# Editing a nanobody against a DUF1844 protein

The target is a DUF1844 domain-containing protein from Cyclonatronum, and the sequence used here may be one domain of it. Its site combines an N-terminal loop with a helical surface rich in leucine and methionine.

Target sequence: MELPLKELPEEKKQMLLFMMLLQQYEKIALMNLGEIPNPVHNQKEVDLKAARFATDTINMLRSYTAGNLNEDTAAYLESLYSKVNGKLQELLRQEAQQKKDDAEPESANGTAGNV

Starting nanobody (VHH): QVQLQESGGGLVQAGGSLRLSCAASGNISGIKYMGWYRQAPGKERELVASIYLGVLPIYADSVKGRFTISRDNAKNTVYLQMNSLKPEDTAVYYCAAGRSARAVLSSASDDDDLYWGQGTQVTVSS

Backbone model:
């Protein structure tokens, strides 16, 4: 006889499903932040527009579920958002600095430290 | 090809404690779900406790507050601390591991199947 599993109660199924959803958006965010390889090209690539969208989606989940998650899931979601948003902000900062460097090749002001 | 080795079972008096261990070896990259199931004679194999991504514990209602699951990621080992044991806890305890939790959500494929250990007997005498 197969070793059949007793079906989980609906609440426990939903806990797992929500965690799996969070993991999916973590994967999307990290992929577009260049932290894990893009499966289509099998290499790390940055897509800041897609990374921002994934991060905004994770932030939406934080807002819409506030007060309705068990402690472990809530802590995981907060940690996930902190990680992906922190990385996004760092990349945005780097992009802004690079655009500034490209736009100020040689200034009559001789600016050190930038404008 | 994941191998799971349970240990720590045995005979214990009601009210006593046991700690089960399950070490995972082989092709263990990507294992996200680990847990303990039990099967008493004539009953379906049922969840006792599981941990997903090392952070989400889920317990059967009958053991909540008495049992604690934990995972040592460095050793790829999952533990079940069983306190305040009752005769009703008598069963064969199986370690399970999976690359996803889909098998326990009534969705199955070869990629979603759980790996199982051989089982360890826990007997709680009154």
């Amino acid at each position: 006889m197969e070793l059949p599993l007793k079906e989980l109660p609906e609440e426990k199924k939903q806990m797992l499903l929500f965690m799996m959803l969070l993991q999916q958006y973590e994967k999307i965010a990290l992929m577009n932040l260049g932290e894990i390889p893009n499966p289509v090209h099998n290499q790390k690539e940055v897509d800041l527009k897609a990374a921002r969208f994934a991060t905004d989606t994770i932030n939406m989940l934080r807002s819409y579920t506030a007060g309705n998650l068990n402690e472990d899931t809530a802590a995981y979601l907060e940690s996930l958002y902190s990680k992906v948003n922190g990385k996004l902000q760092e990349l945005l900062r780097q992009e802004a600095q690079q655009k500034k460097d490209d736009a100020e090749p040689e200034s009559a002001n001789g600016t050190a430290g930038n404008v | 090809q994941v191998q799971l080795q349970e240990s720590g079972g045995g005979l214990v008096q009601a009210g006593g404690s046991l700690r089960l261990s399950c070490a995972a070896s082989g092709n263990i990259s990507g294992i996200k779900y680990m847990g303990w199931y039990r099967q008493a004679p004539g009953k379906e194999r049922e969840l006792v406790a599981s941990i997903y991504l090392g952070v989400l514990p889920i317990y059967a209602d009958s053991v909540k507050g008495r049992f604690t699951i934990s995972r040592d990621n460095a050793k790829n080992t999952v533990y079940l601390q069983m306190n305040s044991l009752k005769p009703e806890d008598t069963a064969v305890y199986y370690c399970a591991a999976g690359r996803s939790a889909r098998a326990v959500l009534s969705s199955a494929s070869d990629d979603d199947d759980l790996y199982w250990g051989q089982g360890t007997q826990v007997t709680v005498s009154s």

Residues are numbered sequentially along each chain, not by an antibody scheme. At the start, the binder's framework lies against target loop residues L3 to L8. Its binding loops CDR2 and CDR3 cover the target's hydrophobic M15, L16, L17, M19 and M20, and CDR2 also reaches target D72 and Y76.

All structures and outcomes here are computed rather than measured, so real binding may differ.

## Step 1: V104N

Q: What does V104N, in CDR3, do to the starting design?

A: It is predicted to impair binding. Valine rests against target L8, whereas the asparagine variant cannot be placed reliably on the target. A polar amide probably suits this leucine neighbour poorly. The starting design remains the running best.

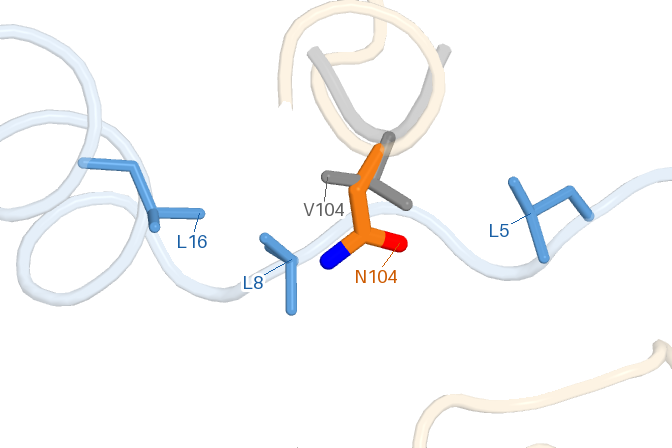
V104N is shown with the old side chain gray, the new one orange, and target L5, L8 and L16 blue. Dashes in these pictures mark polar contacts in a single prediction; the description keeps to bonds found in a majority of the models.

## Step 2: A108V and D110N

Q: How do the CDR3 edits A108V and D110N fare together?

A: Predicted affinity is higher, and both join the running best. Neither old residue has a stable target contact. Now V108 lies against target E2, while N110 grazes M1 and E2. Binder S107 gains a backbone-to-backbone hydrogen bond with target L5 and contact with E7, and binder L105 reaches target M20.

Valine adds surface and asparagine removes a negative charge near a glutamate. Either could help, but their effects cannot be separated.

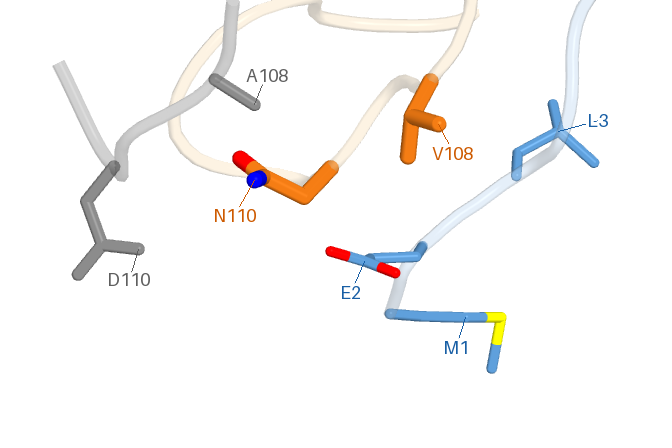
A108V and D110N appear by target M1, E2 and L3, with the old binder laid onto the new pose.

## Step 3: L105V

Q: What follows when L105V shortens a CDR3 side chain?

A: The edit is predicted to be tolerated, with little change. Leucine touches target K13, L16, L17 and M20, while valine keeps only L16 and L17. Covering those leucines may be this position's main job. The running best retains L105.

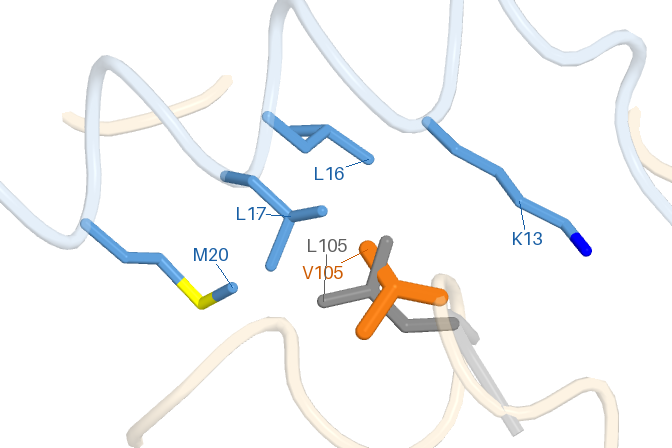
L105V is shown with target K13, L16, L17 and M20.

## Step 4: L56F

Q: What happens when L56F puts an aromatic ring into CDR2?

A: Predicted affinity is much lower, so L56 stays. Leucine sits against target M15 and M19. Phenylalanine keeps both and adds D72, T73 and Y76, but binder P57 loses its contact with target D72. The ring may displace its neighbour as it wedges between the helices. Touching more residues need not mean fitting better.

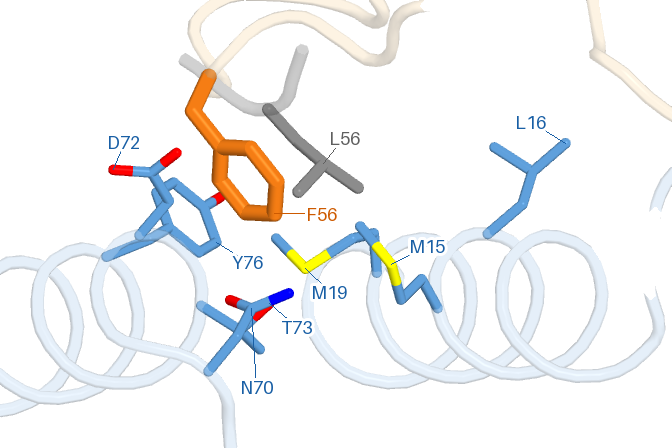
L56F is shown among target residues including M15, M19, D72, T73 and Y76.

## Step 5: P57K

Q: How does the neighbouring CDR2 edit P57K fare?

A: It is predicted to improve binding and is carried forward. Proline simply leans on target D72, whereas K57 forms a backbone hydrogen bond with it. Binder L53 also gains contact with target M19, and binder L56 with target L16. Unlike proline, lysine has a backbone NH to donate, and its greater freedom may let the loop settle closer.

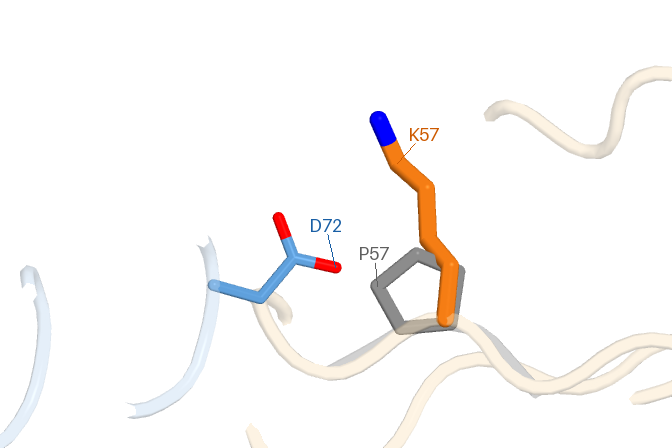
P57K is shown beside target D72.

## Step 6: L56F

Q: With K57 in place, what does L56F do?

A: The variant is a far poorer predicted binder, and the running best keeps leucine. L56 now contacts target M15, L16 and M19, while phenylalanine meets M19 and Y76. Binder K57 loses its hydrogen bond to target D72, and binder L53 its contact with target M19. In both backgrounds, the ring seems to disturb the surrounding loop.

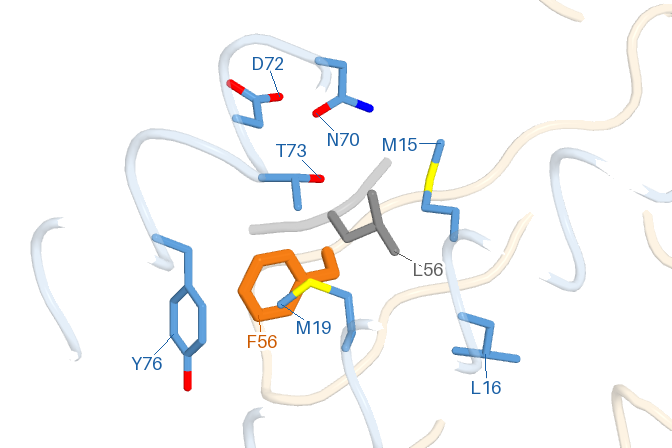
L56F appears with target residues including M15, L16, M19, D72 and Y76.

## Step 7: V55T

Q: What is the effect of V55T, which introduces a hydroxyl in CDR2?

A: Predicted affinity is about the same, and V55 stays. Both side chains rest on target Y76. Threonine has nearly the shape of valine, which probably preserves the contact, and its hydroxyl finds no new partner.

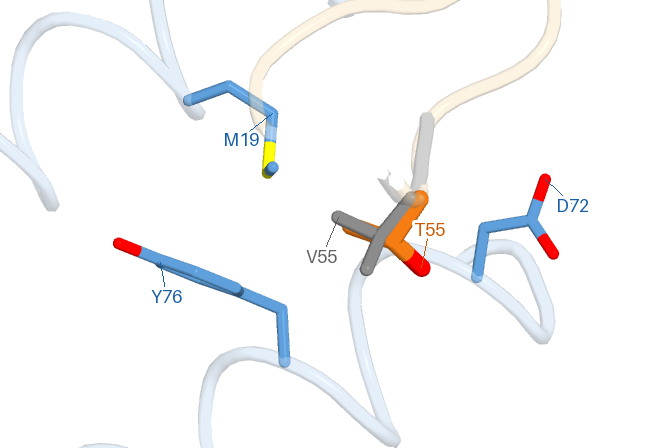
V55T is shown with target M19, D72 and Y76.

## Step 8: L56A

Q: What comes of trimming the CDR2 leucine with L56A?

A: This is predicted to be very damaging and is not kept. Alanine still touches target M15 and M19 but no longer reaches L16. As in step 6, binder L53 loses target M19 and binder K57 loses its hydrogen bond to target D72. With both larger and smaller replacements disfavored, leucine's size appears to matter for seating the loop.

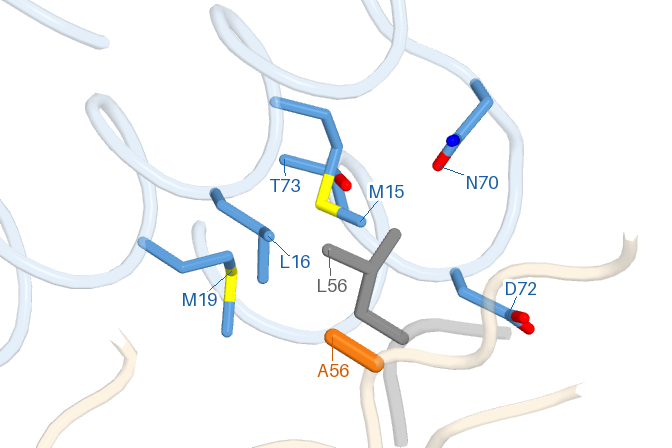
L56A is shown with nearby target residues, including M15, L16 and M19.

## Step 9: V108I

Q: How does the design respond to V108I in CDR3?

A: Predicted affinity is essentially unchanged. Isoleucine lies against target E2 just as valine does, and its extra carbon apparently has nothing more to cover. The running best keeps V108.

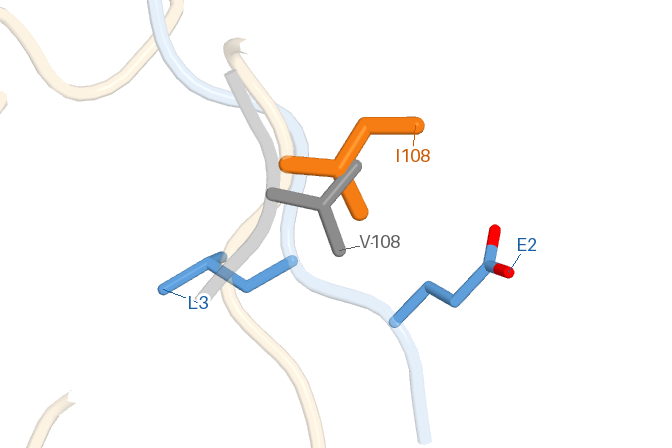
V108I is shown beside target E2 and L3.

## Step 10: S109P

Q: What happens when S109P places a proline in CDR3?

A: It is predicted to impair binding severely, so S109 stays. Serine makes a backbone-to-backbone hydrogen bond with target L3 and touches L5, while proline holds no lasting contact. The binder shifts, and its framework residues Y37, E44 and R45 lose contact with target L5, K6 and L3, respectively. Proline's constrained ring and missing NH probably prevent pairing with the target loop.

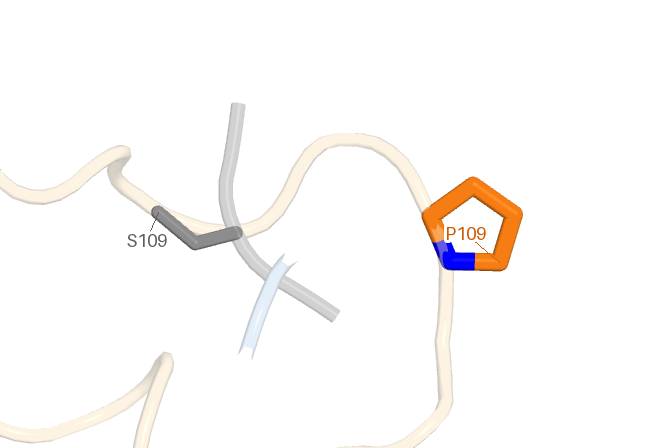
S109P is shown with the old binder laid onto the new pose and no target residue close enough to draw.

## Step 11: I58W

Q: What does enlarging a CDR2 side chain with I58W do?

A: Predicted affinity is far lower. Isoleucine nestles against target K12, M15 and L16, but with tryptophan the model finds no dependable binding arrangement. The indole is plausibly too bulky for this spot on the helix. I58 is retained.

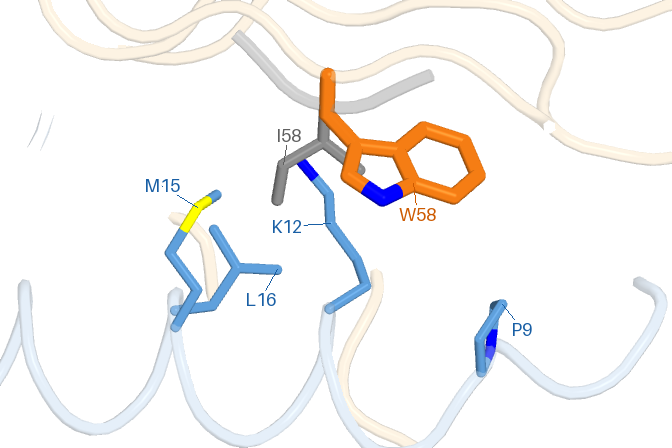
I58W is shown with target P9, K12, M15 and L16.

## Step 12: Y52T and S109R

Q: How do Y52T in CDR2 and S109R in CDR3 fare as a pair?

A: They give a poorer predicted binder, and neither is kept. Y52 covers target L16, M19 and M20 and hydrogen bonds to Q23, whereas threonine only brushes L16 and M19. R109 lacks serine's backbone bond to target L3 and just skims L5.

Binder R45 gains a backbone bond with target P4, but binder S107 loses its own with target L5. Binder K32 and V104 also part from target Q23 and L8, respectively. Both regions of the interface seem to loosen, and neither edit can be blamed alone.

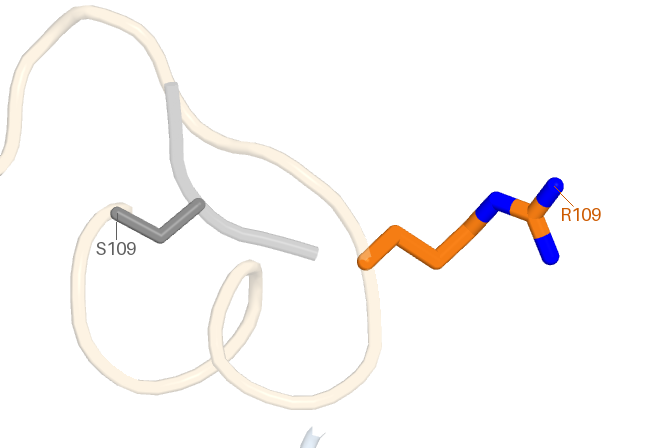
S109R is shown with the old binder laid onto the new pose and no target residue near enough to draw.

## Step 13: A101K

Q: What results from A101K in CDR3?

A: The edit is predicted to be highly damaging, and A101 stays. Alanine touches target L16, while the lysine variant has no trustworthy placement. A long, charged side chain is probably hard to accommodate against this hydrophobic surface.

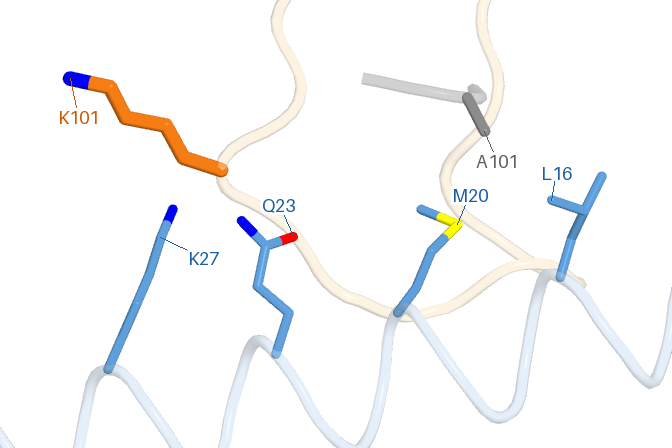
A101K is laid onto the earlier design's pose, with target L16, M20, Q23 and K27.

## Step 14: V55Y

Q: What happens when V55Y brings a large aromatic side chain to CDR2?

A: It is predicted to be advantageous and enters the running best. Valine touches only target Y76. Tyrosine keeps that contact, adds A75 and hydrogen bonds to S79, while binder K57 gains a salt bridge with target D72. The ring seems to cover more of the helix while carrying its hydroxyl to a polar partner.

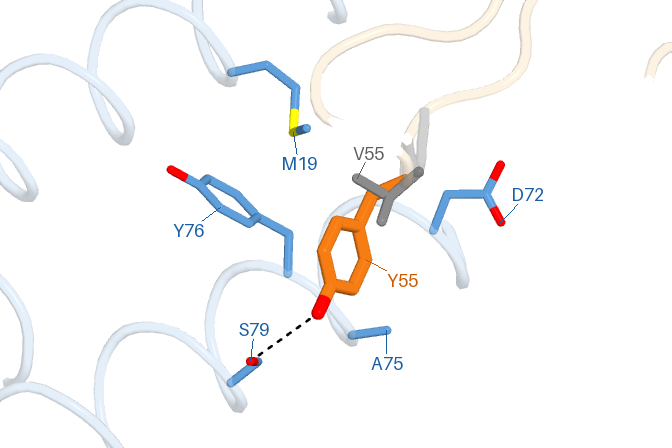
V55Y is shown with target M19, D72, A75, Y76 and S79.

## Step 15: V104L and L105D

Q: What is the combined effect of V104L and L105D in CDR3?

A: Predicted affinity is lower, and both are dropped. V104 by now touches target L8 and L16, while leucine touches only L8. Aspartate gives up L105's contacts with target K13, L16, L17 and M20 and sits near the similarly charged E7. Binder A101 regains contact with target L16, but binder W116 loses target L3 and L5. Lost hydrophobic cover and charge repulsion are plausible causes, though neither edit is tested alone.

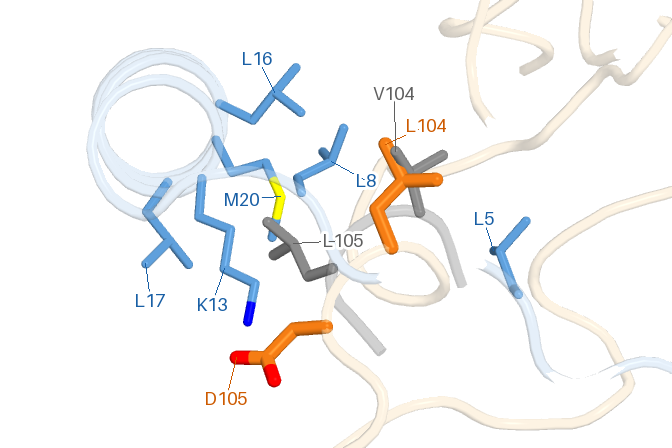
V104L and L105D are shown with target L5, L8, K13, L16, L17 and M20.

## Step 16: Y55H

Q: How does exchanging rings with Y55H affect the design?

A: It is predicted to impair binding, so Y55 stays. Histidine still meets target Y76 but loses the A75 contact and the hydrogen bond to S79. Its smaller ring probably lacks the reach.

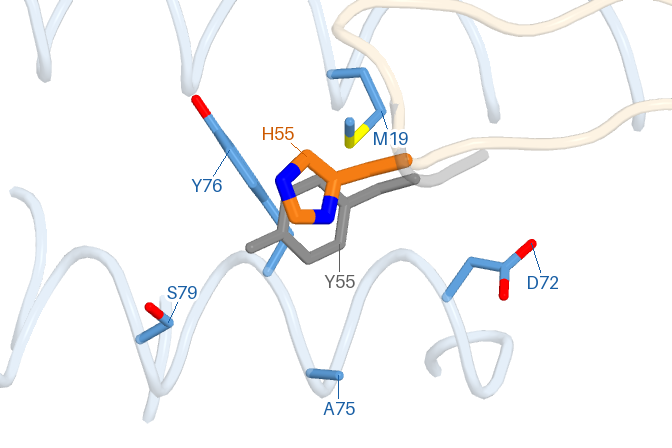
Y55H appears with target M19, D72, A75, Y76 and S79.

## Step 17: Y55K

Q: What does Y55K do at the same CDR2 position?

A: This variant is a poorer predicted binder and is not carried forward. Lysine keeps target Y76 but neither A75 nor S79. Binder Y52 recovers a hydrogen bond to target Q23 that the running best lacks. However, binder L53 loses target Y76, and binder K32 comes near the positive charge of target K27. A long, flexible chain apparently cannot stand in for tyrosine's ring and hydroxyl.

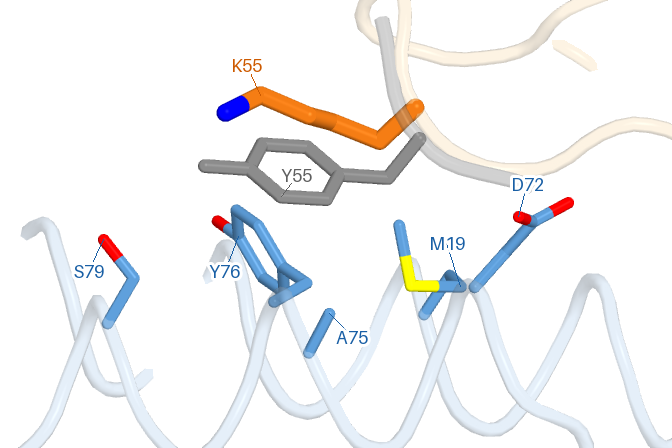
Y55K is drawn with target M19, D72, A75, Y76 and S79.

## Step 18: Y52L

Q: What follows when Y52L makes an aromatic CDR2 position aliphatic?

A: Predicted affinity is much lower, and Y52 stays. Tyrosine spans target L16, M19 and M20, whereas the leucine variant yields no reliable complex. Since Y52 has no hydrogen bond to target Q23 in the running best, its broad ring is probably what leucine fails to replace.

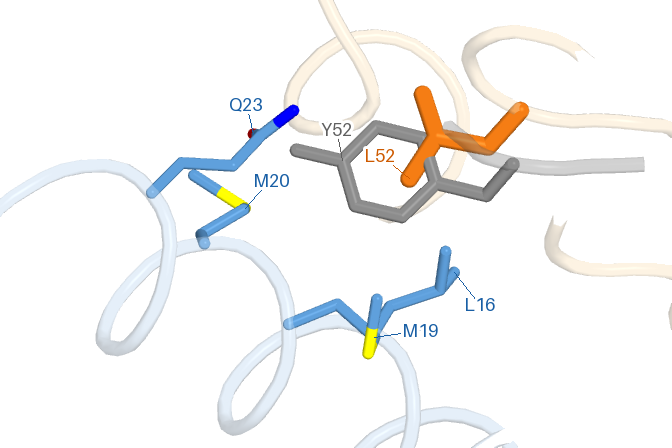
Y52L is shown with target L16, M19, M20 and Q23.

## The resulting design

The overall best carries V55Y, P57K, A108V and D110N. It is a far better predicted binder than the start, and its interface is modelled with confidence.

Final sequence: QVQLQESGGGLVQAGGSLRLSCAASGNISGIKYMGWYRQAPGKERELVASIYLGYLKIYADSVKGRFTISRDNAKNTVYLQMNSLKPEDTAVYYCAAGRSARAVLSSVSNDDDLYWGQGTQVTVSS

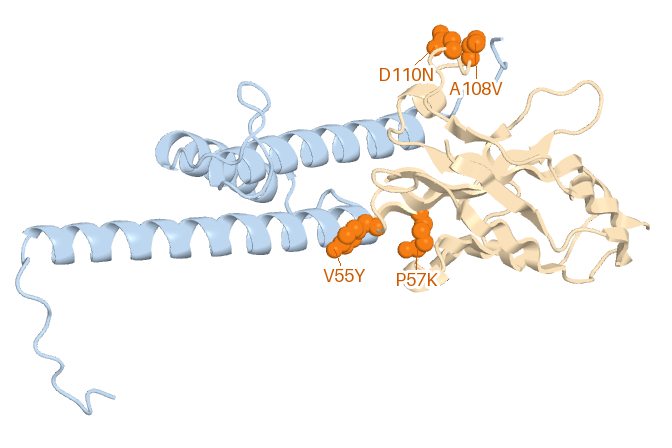
The whole final complex shows the target in pale blue and the binder in pale orange, with side chains that differ from the start as orange spheres.

## What this target wants from a binder

Over the target's leucines and methionines, the predictions favor closely fitted hydrophobic side chains on the binder: tyrosine at 52, leucine at 56, isoleucine at 58, a small alanine at 101, valine at 104, and leucine or valine at 105. Beside that patch, they favor binder Y55 reaching target A75, Y76 and S79, and binder K57 bonding with target D72.

Along the target's N-terminal loop, they favor backbone pairing through binder R45, S107 and S109, supported by framework contacts and by V108 and N110 together. Isoleucine also serves at 108.

The predictions argue against large rings at binder positions 56 and 58, smaller replacements for Y52 or L56, histidine or lysine in place of Y55, lysine at 101, asparagine at 104 and proline at 109. Aspartate at 105 is also suspect, though it appears only in a paired edit.